Tuning a minibinder against holo-[acyl-carrier-protein] synthase

On bacterial holo-[acyl-carrier-protein] synthase, the surface this binder covers is mostly helical, with a short stretch of strand and a loop alongside. It mixes phenylalanines and isoleucines with charged and polar side chains, and the 94-residue minibinder meets it mainly through its first two helices. All structures and outcomes here are computed predictions, with no experiment behind them.

The target sequence: MLGCDIIEIERIEKSILKFGDNFLKHILSDNEIVLYNKRGKKAEFAAGRFAAKEAVSKALGTGIGIDYRFTDIEILPNEHGKPYVYLKSQKKENIEISISHSRMNAVAVCIIKEAE

The starting binder: SRKRRELIELVVGFISKVIQIVLKEKVDDEDADRLFRLINEYESAIKSTDDVERGFRLFEEAIEAVGEVFEGIAERRGDRLMREFRRALRELRQ

Folding the sequences together gives this model.
């Protein structure tokens, strides 16, 4: 299954500037907020995670809502920097994610492979 | 309590849907600020009370207040935004 999403970084940036942690807590898990802070509090990081969670939800066919809230979907690197997707804290090795950004947009693509 | 946990899950899901709609439908800055302020204020009020029935009444108030803002936006832009909000509400009530 495929999912993809694109978002303007500026929309995320404006929300962070206005509402700070009260906005970020609705998009990022606690673990992702730690990583966001370590990487310099960059709006493109948060925008990339937003796009990635949208892409995962589309690939799952659920969308964002009661089944998977934004914070139920985590993208966290391992010790080598490779991103892994966690759904409700469970690592999902069959879900692959790629995140890229330009100056103005963040894009993410998600592939869910059949369980093996 | 079990009912309070259910309420909080509904609130978090509702907030996720509102944020998704605001960002994906490119709601203008003034309306987005108003919506984010509303959901933050209601979330705080609901989490501050131990009275589950009052919490559910606050949640219903939040849905109505956010709905009124979306109706105003829809009047300026058309009905698409309101349809997305109504769809989100149906998903939450399942």
């Amino acid at each position: 299954m495929l999912g993809c999403d694109i978002i303007e970084i500026e929309r995320i940036e404006k929300s962070i500037l206005k509402f700070g942690d009260n906005f970020l807590k609705h998009i990022l898990s606690d673990n992702e907020i730690v990583l966001y802070n370590k990487r310099g509090k960059k709006a493109e990081f948060a925008a990339g995670r937003f796009a990635a969670k949208e892409a995962v939800s589309k690939a799952l066919g659920t969308g964002i809502g009661i089944d998977y809230r934004f914070t139920d979907i985590e993208i966290l690197p391992n010790e080598h920097g490779k991103p892994y997707v966690y759904l409700k804290s469970q690592k999902k090795e069959n879900i692959e994610i790629s995140i890229s950004h330009s100056r103005m947009n963040a894009v993410a693509v998600c592939i869910i492979k059949e369980a093996e | 309590s079990r009912k309070r946990r259910e309420l909080i899950e509904l609130v978090v899901g509702f907030i996720s849907k509102v944020i998704q709609i605001v960002l994906k439908e490119k709601v203008d800055d003034e309306d987005a600020d108003r919506l984010f302020r509303l959901i933050n204020e209601y979330e705080s009020a609901i989490k501050s009370t131990d009275d589950v029935e009052r919490g559910f009444r606050l949640f219903e108030e939040a849905i109505e207040a956010v709905g009124e803002v979306f109706e105003g936006i829809a009047e300026r832009r058309g009905d698409r935004l309101m349809r997305e909000f109504r769809r989100a509400l149906r998903e939450l009530r399942q």

Each mutant is built on the best design so far, called the baseline, and compared with it.

With p.Val12Asn and p.Ser16Asp, the binder's predicted hold on the target tightens. Both changes sit in helix 1. Asn12 rests against target Arg69, as valine did. Ser16 touched target Phe70, whereas Asp16 also reaches Ile64 and Arg69 and hydrogen bonds to the Phe70 backbone. A carboxylate plausibly suits a site with a backbone donor and a nearby arginine, though neither change is tested alone. Both enter the baseline.

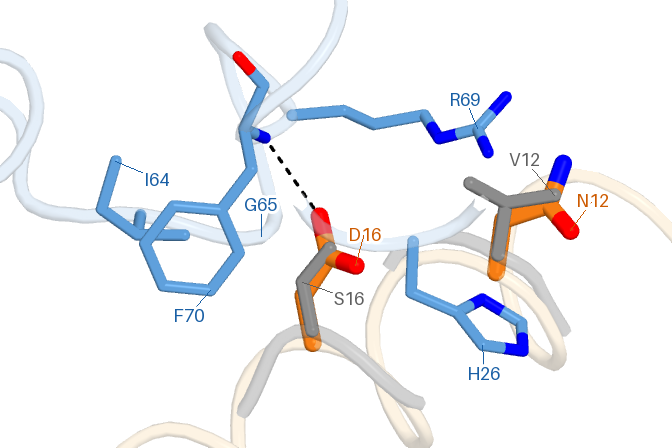
Close-up of p.Val12Asn and p.Ser16Asp, with old side chains in gray, new ones in orange, and target His26, Ile64, Gly65, Arg69 and Phe70 in blue. Here and below, any dashes link polar atoms that lie close in one sampled model; the text counts only contacts that most of the models share.

The complex with the binder bearing p.Leu23Tyr and p.Phe36Trp is predicted to be looser than with the baseline. Leu23, in helix 1, nestles among target Ile12, Phe23 and Phe50. Tyrosine keeps these, adds Ile7 and Arg11, and hydrogen bonds to Ser15, while Trp36 in helix 2 extends to target His26. However, binder Lys24 loses its links to target Asp5, Ile6 and Phe50, so the added bulk may displace a useful neighbor.

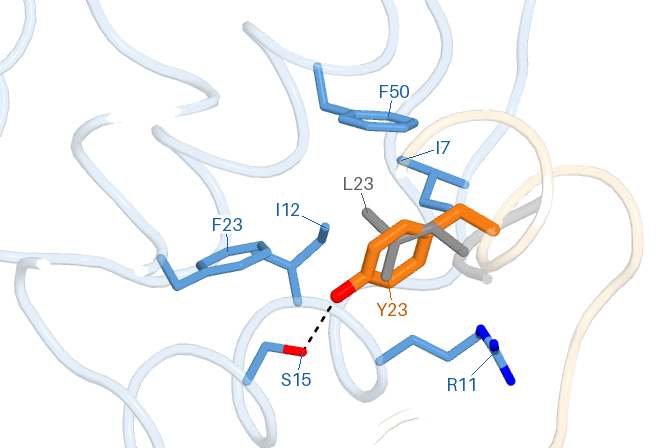
The p.Leu23Tyr change among target Ile7, Arg11, Ile12, Ser15, Phe23 and Phe50.

For binding to the target, p.Glu43Asn is predicted to be detrimental. Glu43, in helix 2, forms a salt bridge with target Lys25 and a hydrogen bond with His26. Asparagine only grazes His26, probably because it lacks both the charge and the reach of glutamate.

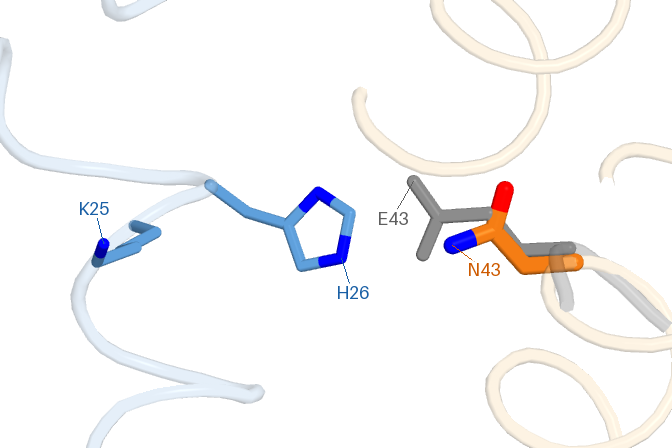
The p.Glu43Asn change beside target Lys25 and His26.

Taken alone, the p.Phe36Tyr mutant is expected to bind about as tightly as the baseline. Binder Phe36 lies against target Phe19 and Phe23. Tyrosine keeps Phe19, gives up Phe23 and hydrogen bonds to target Ser15. This looks like an even trade, and phenylalanine stays.

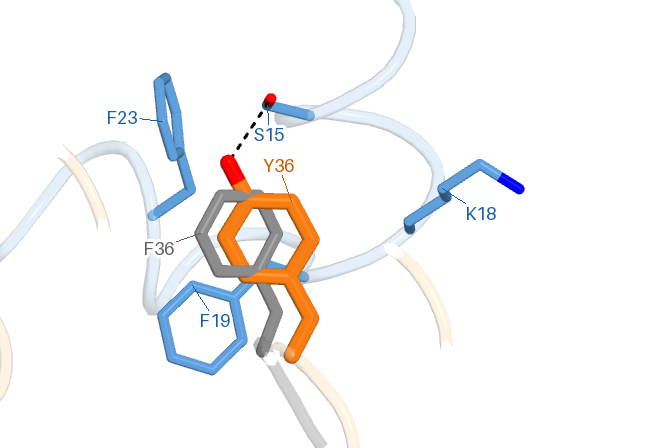
The p.Phe36Tyr change with target Ser15, Lys18, Phe19 and Phe23.

For p.Asp29Gln, the prediction is essentially no change in binding. Asp29, in helix 2, forms a salt bridge with target Lys14, and glutamine keeps the contact without the charge pairing. That bridge seems to contribute little, as is common where water competes for charged groups. The baseline keeps aspartate.

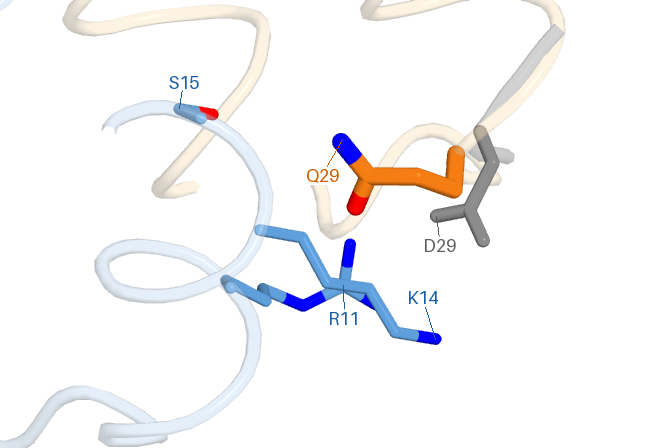
The p.Asp29Gln change near target Arg11, Lys14 and Ser15.

With p.Ile19Leu and p.Leu92Lys, the modelled hold on the target loosens greatly. In helix 1, Leu19 retains isoleucine's contact with target His26 and adds Phe23. In helix 4, Lys92 swaps leucine's contact with target Ile66 for a hydrogen bond to the Gly65 backbone, and binder Lys17 also leaves Ile66. Uncovering that hydrophobic side chain could be costly, but the effects of the two changes cannot be separated.

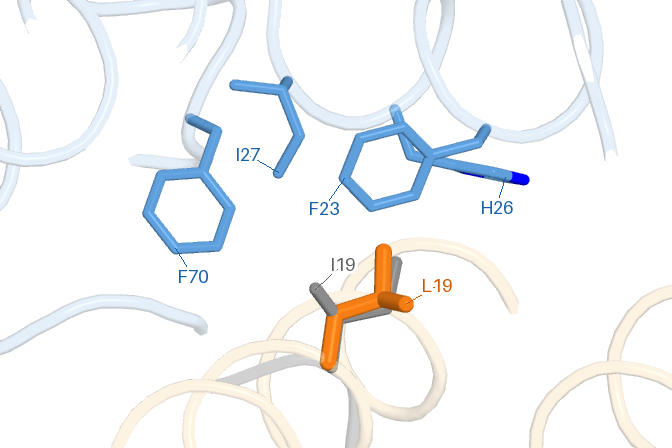
The p.Ile19Leu change with target Phe23, His26, Ile27 and Phe70.

The complex formed with p.Asn12Phe and p.Glu43Asp is expected to be far looser than with the baseline. Binder Phe12 still meets target Arg69 and adds His26, but Asp43 has no lasting contact to replace glutamate's bonds to target Lys25 and His26. Binder Asp16 also loses its hold on target Ile64, Arg69 and the Phe70 backbone. The shorter acid probably falls short of its partners, and the new ring may disturb Asp16.

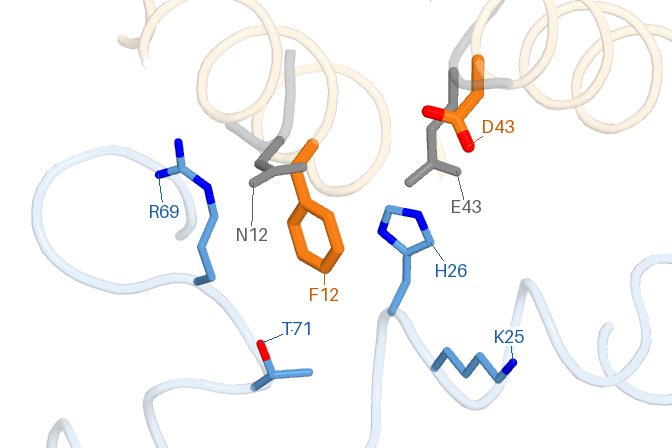
The p.Asn12Phe and p.Glu43Asp changes with target Lys25, His26, Arg69 and Thr71.

For predicted binding, p.Glu84His is beneficial. Position 84 lies in helix 4, where neither glutamate nor histidine makes steady contact with the target. Binder Lys24 no longer sits close to the like charge of target Lys58, but the contacts offer no direct explanation for the gain. His84 joins the baseline.

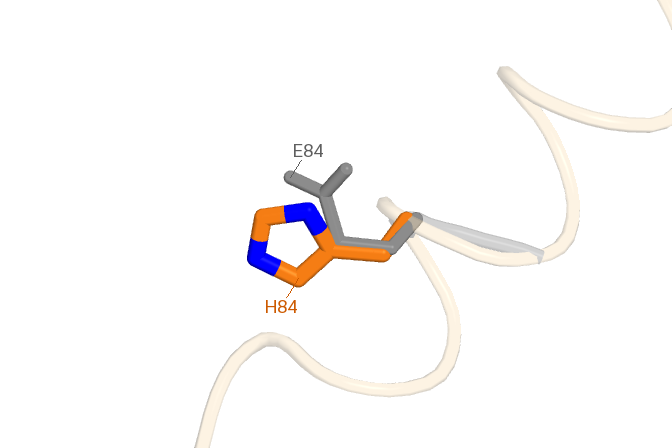
The p.Glu84His change, with no target residue close enough to be drawn.

The mutant carrying p.Lys17Ala and p.Lys24Val is predicted to bind less tightly than the baseline. Both lysines belong to helix 1. Lys17 hydrogen bonds to the backbone of target Ile64, which alanine merely brushes. Lys24 forms a salt bridge with target Asp5, hydrogen bonds to the Ile6 backbone and lies along Phe50, while valine only skims Phe50 and Glu54. Either loss of a long, charged side chain could matter.

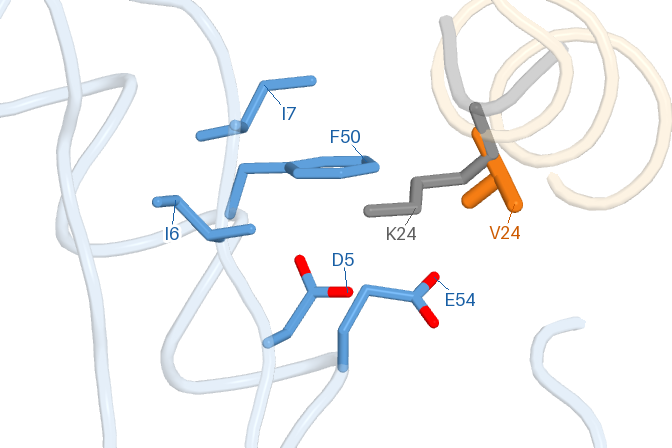
The p.Lys24Val change with target Asp5, Ile6, Ile7, Phe50 and Glu54.

The p.Gln20Ser change gives a worse predicted binder. Gln20, in helix 1, both presses against target Glu54 and hydrogen bonds to it. Serine keeps the bond but leans on target Ile64, and binder Leu23 loses touch with target Arg11 and Ile12. Glutamine's length may therefore help seat the helix in a way that the hydrogen bond alone does not.

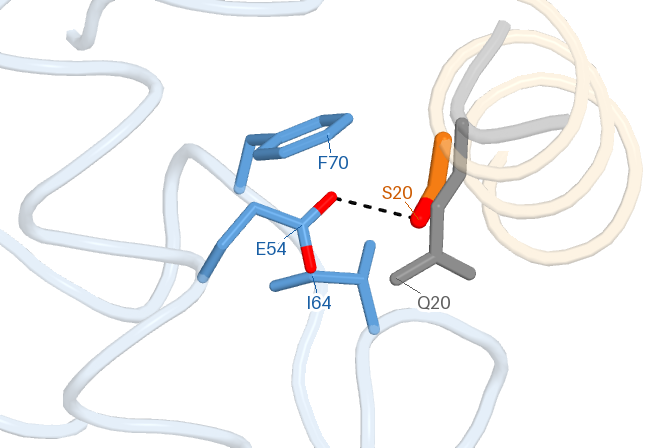
The p.Gln20Ser change beside target Glu54, Ile64 and Phe70.

With p.Lys24Val alone, the computed hold on the target loosens. Valine again gives up the bonds to target Asp5 and Ile6 and most of the contact with Phe50. This change is thus enough to do harm with binder Lys17 intact. Lysine seems to fit because its hydrocarbon stem can cover the ring while its charged tip reaches the strand.

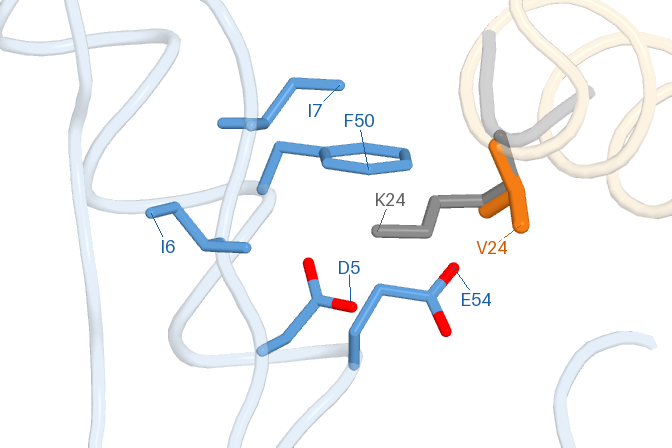
The p.Lys24Val change facing target Asp5, Ile6, Ile7, Phe50 and Glu54.

The complex bearing p.Lys17Ala and p.Leu23Phe is modelled as looser than the baseline complex. Binder Ala17 loses the bond to the backbone of target Ile64. The new ring at position 23 keeps leucine's partners and adds target Ile7, and its backbone bonds to Arg11. Yet binder Lys24 comes away from target Asp5, Ile6 and Phe50, echoing the mutant with tyrosine at 23.

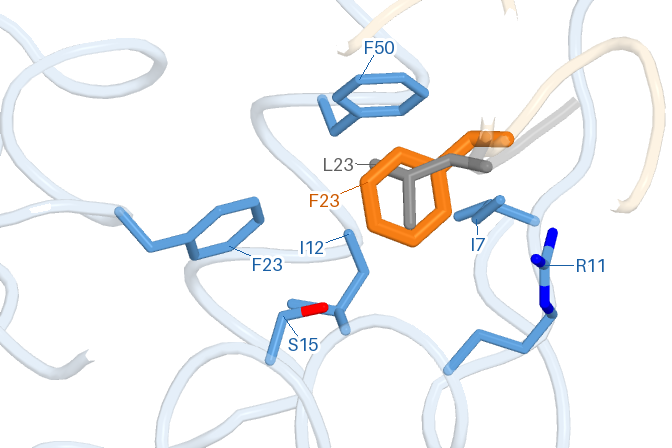
The p.Leu23Phe change among target Ile7, Arg11, Ile12, Ser15, Phe23 and Phe50.

For binding to the target, pairing p.Leu23Phe with p.Phe59Leu is computed to be detrimental. Position 59, in helix 3, has no stable target contact before or after, although it could affect the binder's fold. The ring at 23 again adds target Ile7, while binder Lys24 parts from target Ile6 and Phe50. Crowding by an aromatic residue is a consistent reading, though that change always comes with another.

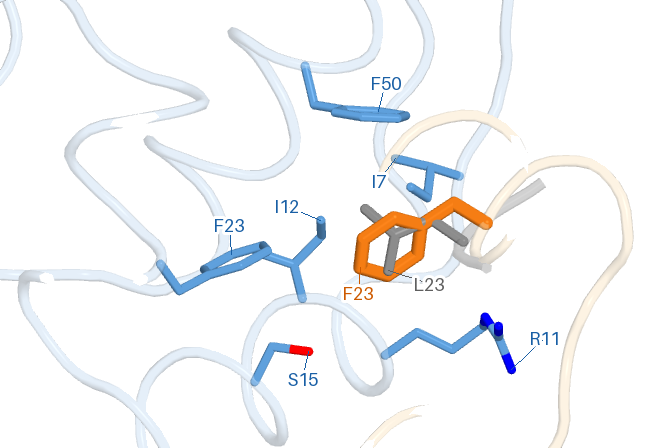
The p.Leu23Phe change with target Ile7, Arg11, Ile12, Ser15, Phe23 and Phe50.

On its own, the p.Ile15Thr mutant is expected to bind less tightly than the baseline. Both side chains touch target His26 from helix 1, but with threonine, binder Glu43 loses its salt bridge to target Lys25. The smaller, more polar residue may support this patch less well.

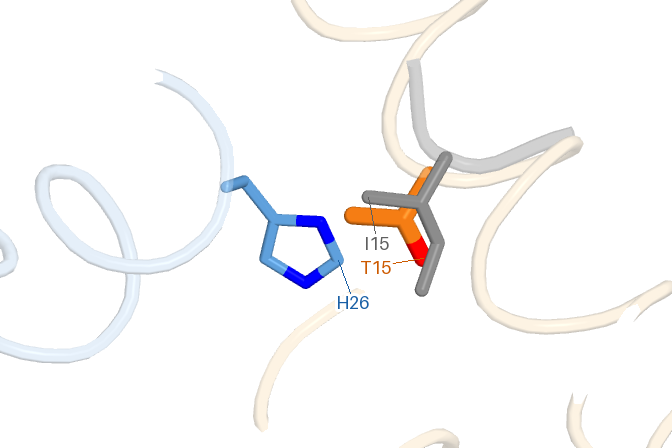
The p.Ile15Thr change beside target His26.

For p.Arg37Phe, predicted binding is about the same. Arg37, in helix 2, rests on target Phe19, and phenylalanine makes only glancing contact there. The position appears peripheral, and arginine is retained.

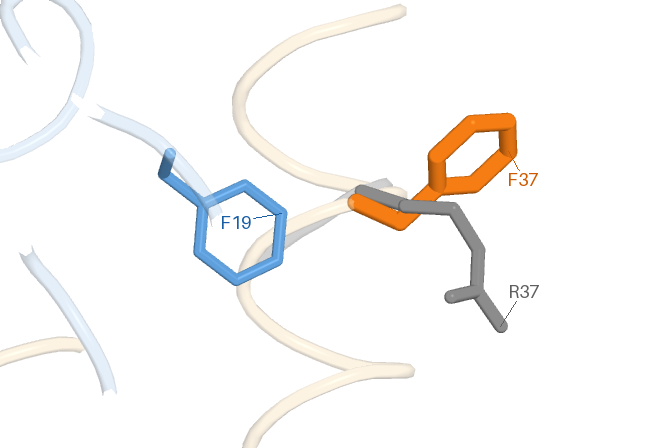
The p.Arg37Phe change near target Phe19.

With p.Gln20Ser and p.Phe36Leu, the binder's hold is predicted to loosen. Ser20 again keeps the hydrogen bond to target Glu54 without glutamine's close fit, and binder Leu23 again slips from target Arg11 and Ile12. Binder Leu36 holds target Phe19 but loses Phe23. Since the serine is unfavorable alone, the cost of Leu36, if any, is unclear.

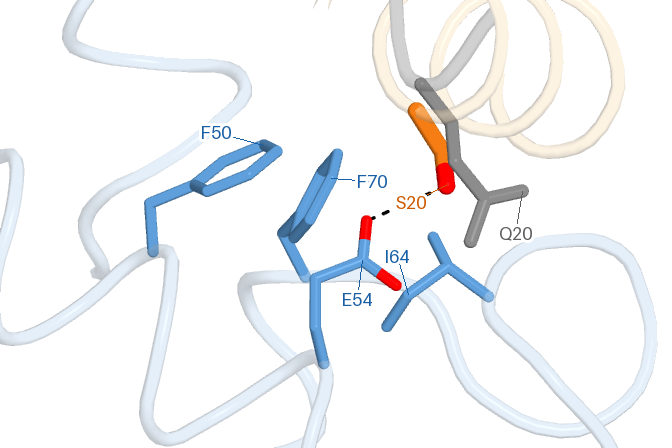
The p.Gln20Ser change with target Phe50, Glu54, Ile64 and Phe70.

The complex formed with p.Lys24Arg and p.Glu43Asp is predicted to be far looser than with the baseline. Binder Arg24 abandons target Asp5, Ile6 and Phe50 and scarcely meets Glu54, while binder Asp43 again misses target Lys25 and His26. Both changes preserve charge, which suggests that length and shape matter too, although their separate costs are unknown.

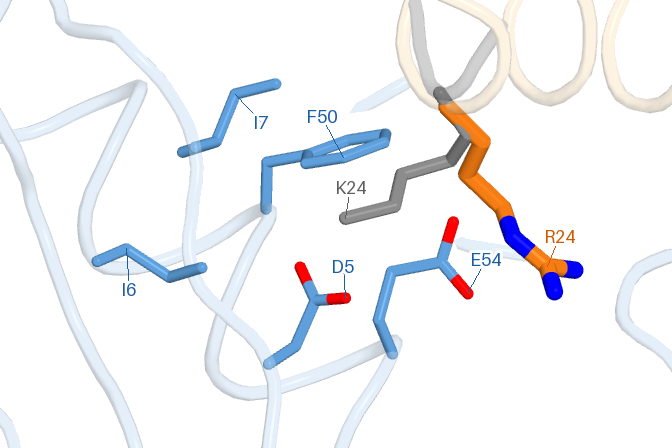
The p.Lys24Arg change with target Asp5, Ile6, Ile7, Phe50 and Glu54.

The best design overall carries p.Val12Asn, p.Ser16Asp and p.Glu84His. It is predicted to bind far better than the starting binder, and its interface is modelled with confidence.

Its sequence: SRKRRELIELVNGFIDKVIQIVLKEKVDDEDADRLFRLINEYESAIKSTDDVERGFRLFEEAIEAVGEVFEGIAERRGDRLMRHFRRALRELRQ

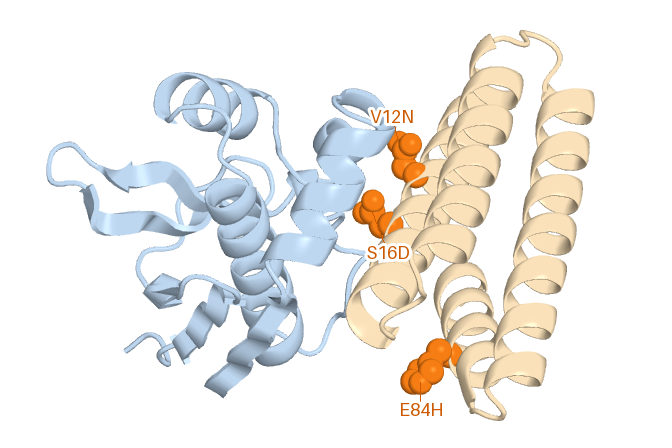
The whole final complex, with the target in pale blue, the binder in pale orange and the side chains that differ from the start as orange spheres.

The predictions favor a binder whose helix 1 carries most of the interface. They favor Asn12 together with Asp16 near target Arg69 and Phe70, a hydrophobic Ile15 against target His26, and the long, polar Gln20 against target Glu54. Further along, they favor an aliphatic Leu23 among target Ile12, Phe23 and Phe50, and Lys24 reaching target Asp5 and the Ile6 backbone. In helix 2, position 43 prefers an acid long enough to engage target Lys25 and His26, position 36 accepts phenylalanine or tyrosine, and positions 29 and 37 tolerate the changes tried. Away from the interface, histidine is preferred to glutamate at 84, for unclear reasons.

The changes to avoid are shorter side chains at binder positions 15, 20, 24 and 43, and probably aromatic rings at 23. Binder Lys17, Ile19 and Leu92 are safest left alone, though the evidence comes only from paired changes. On this surface, keeping a charge or adding a contact is no guarantee of good predicted binding if the existing polar links fall out of reach.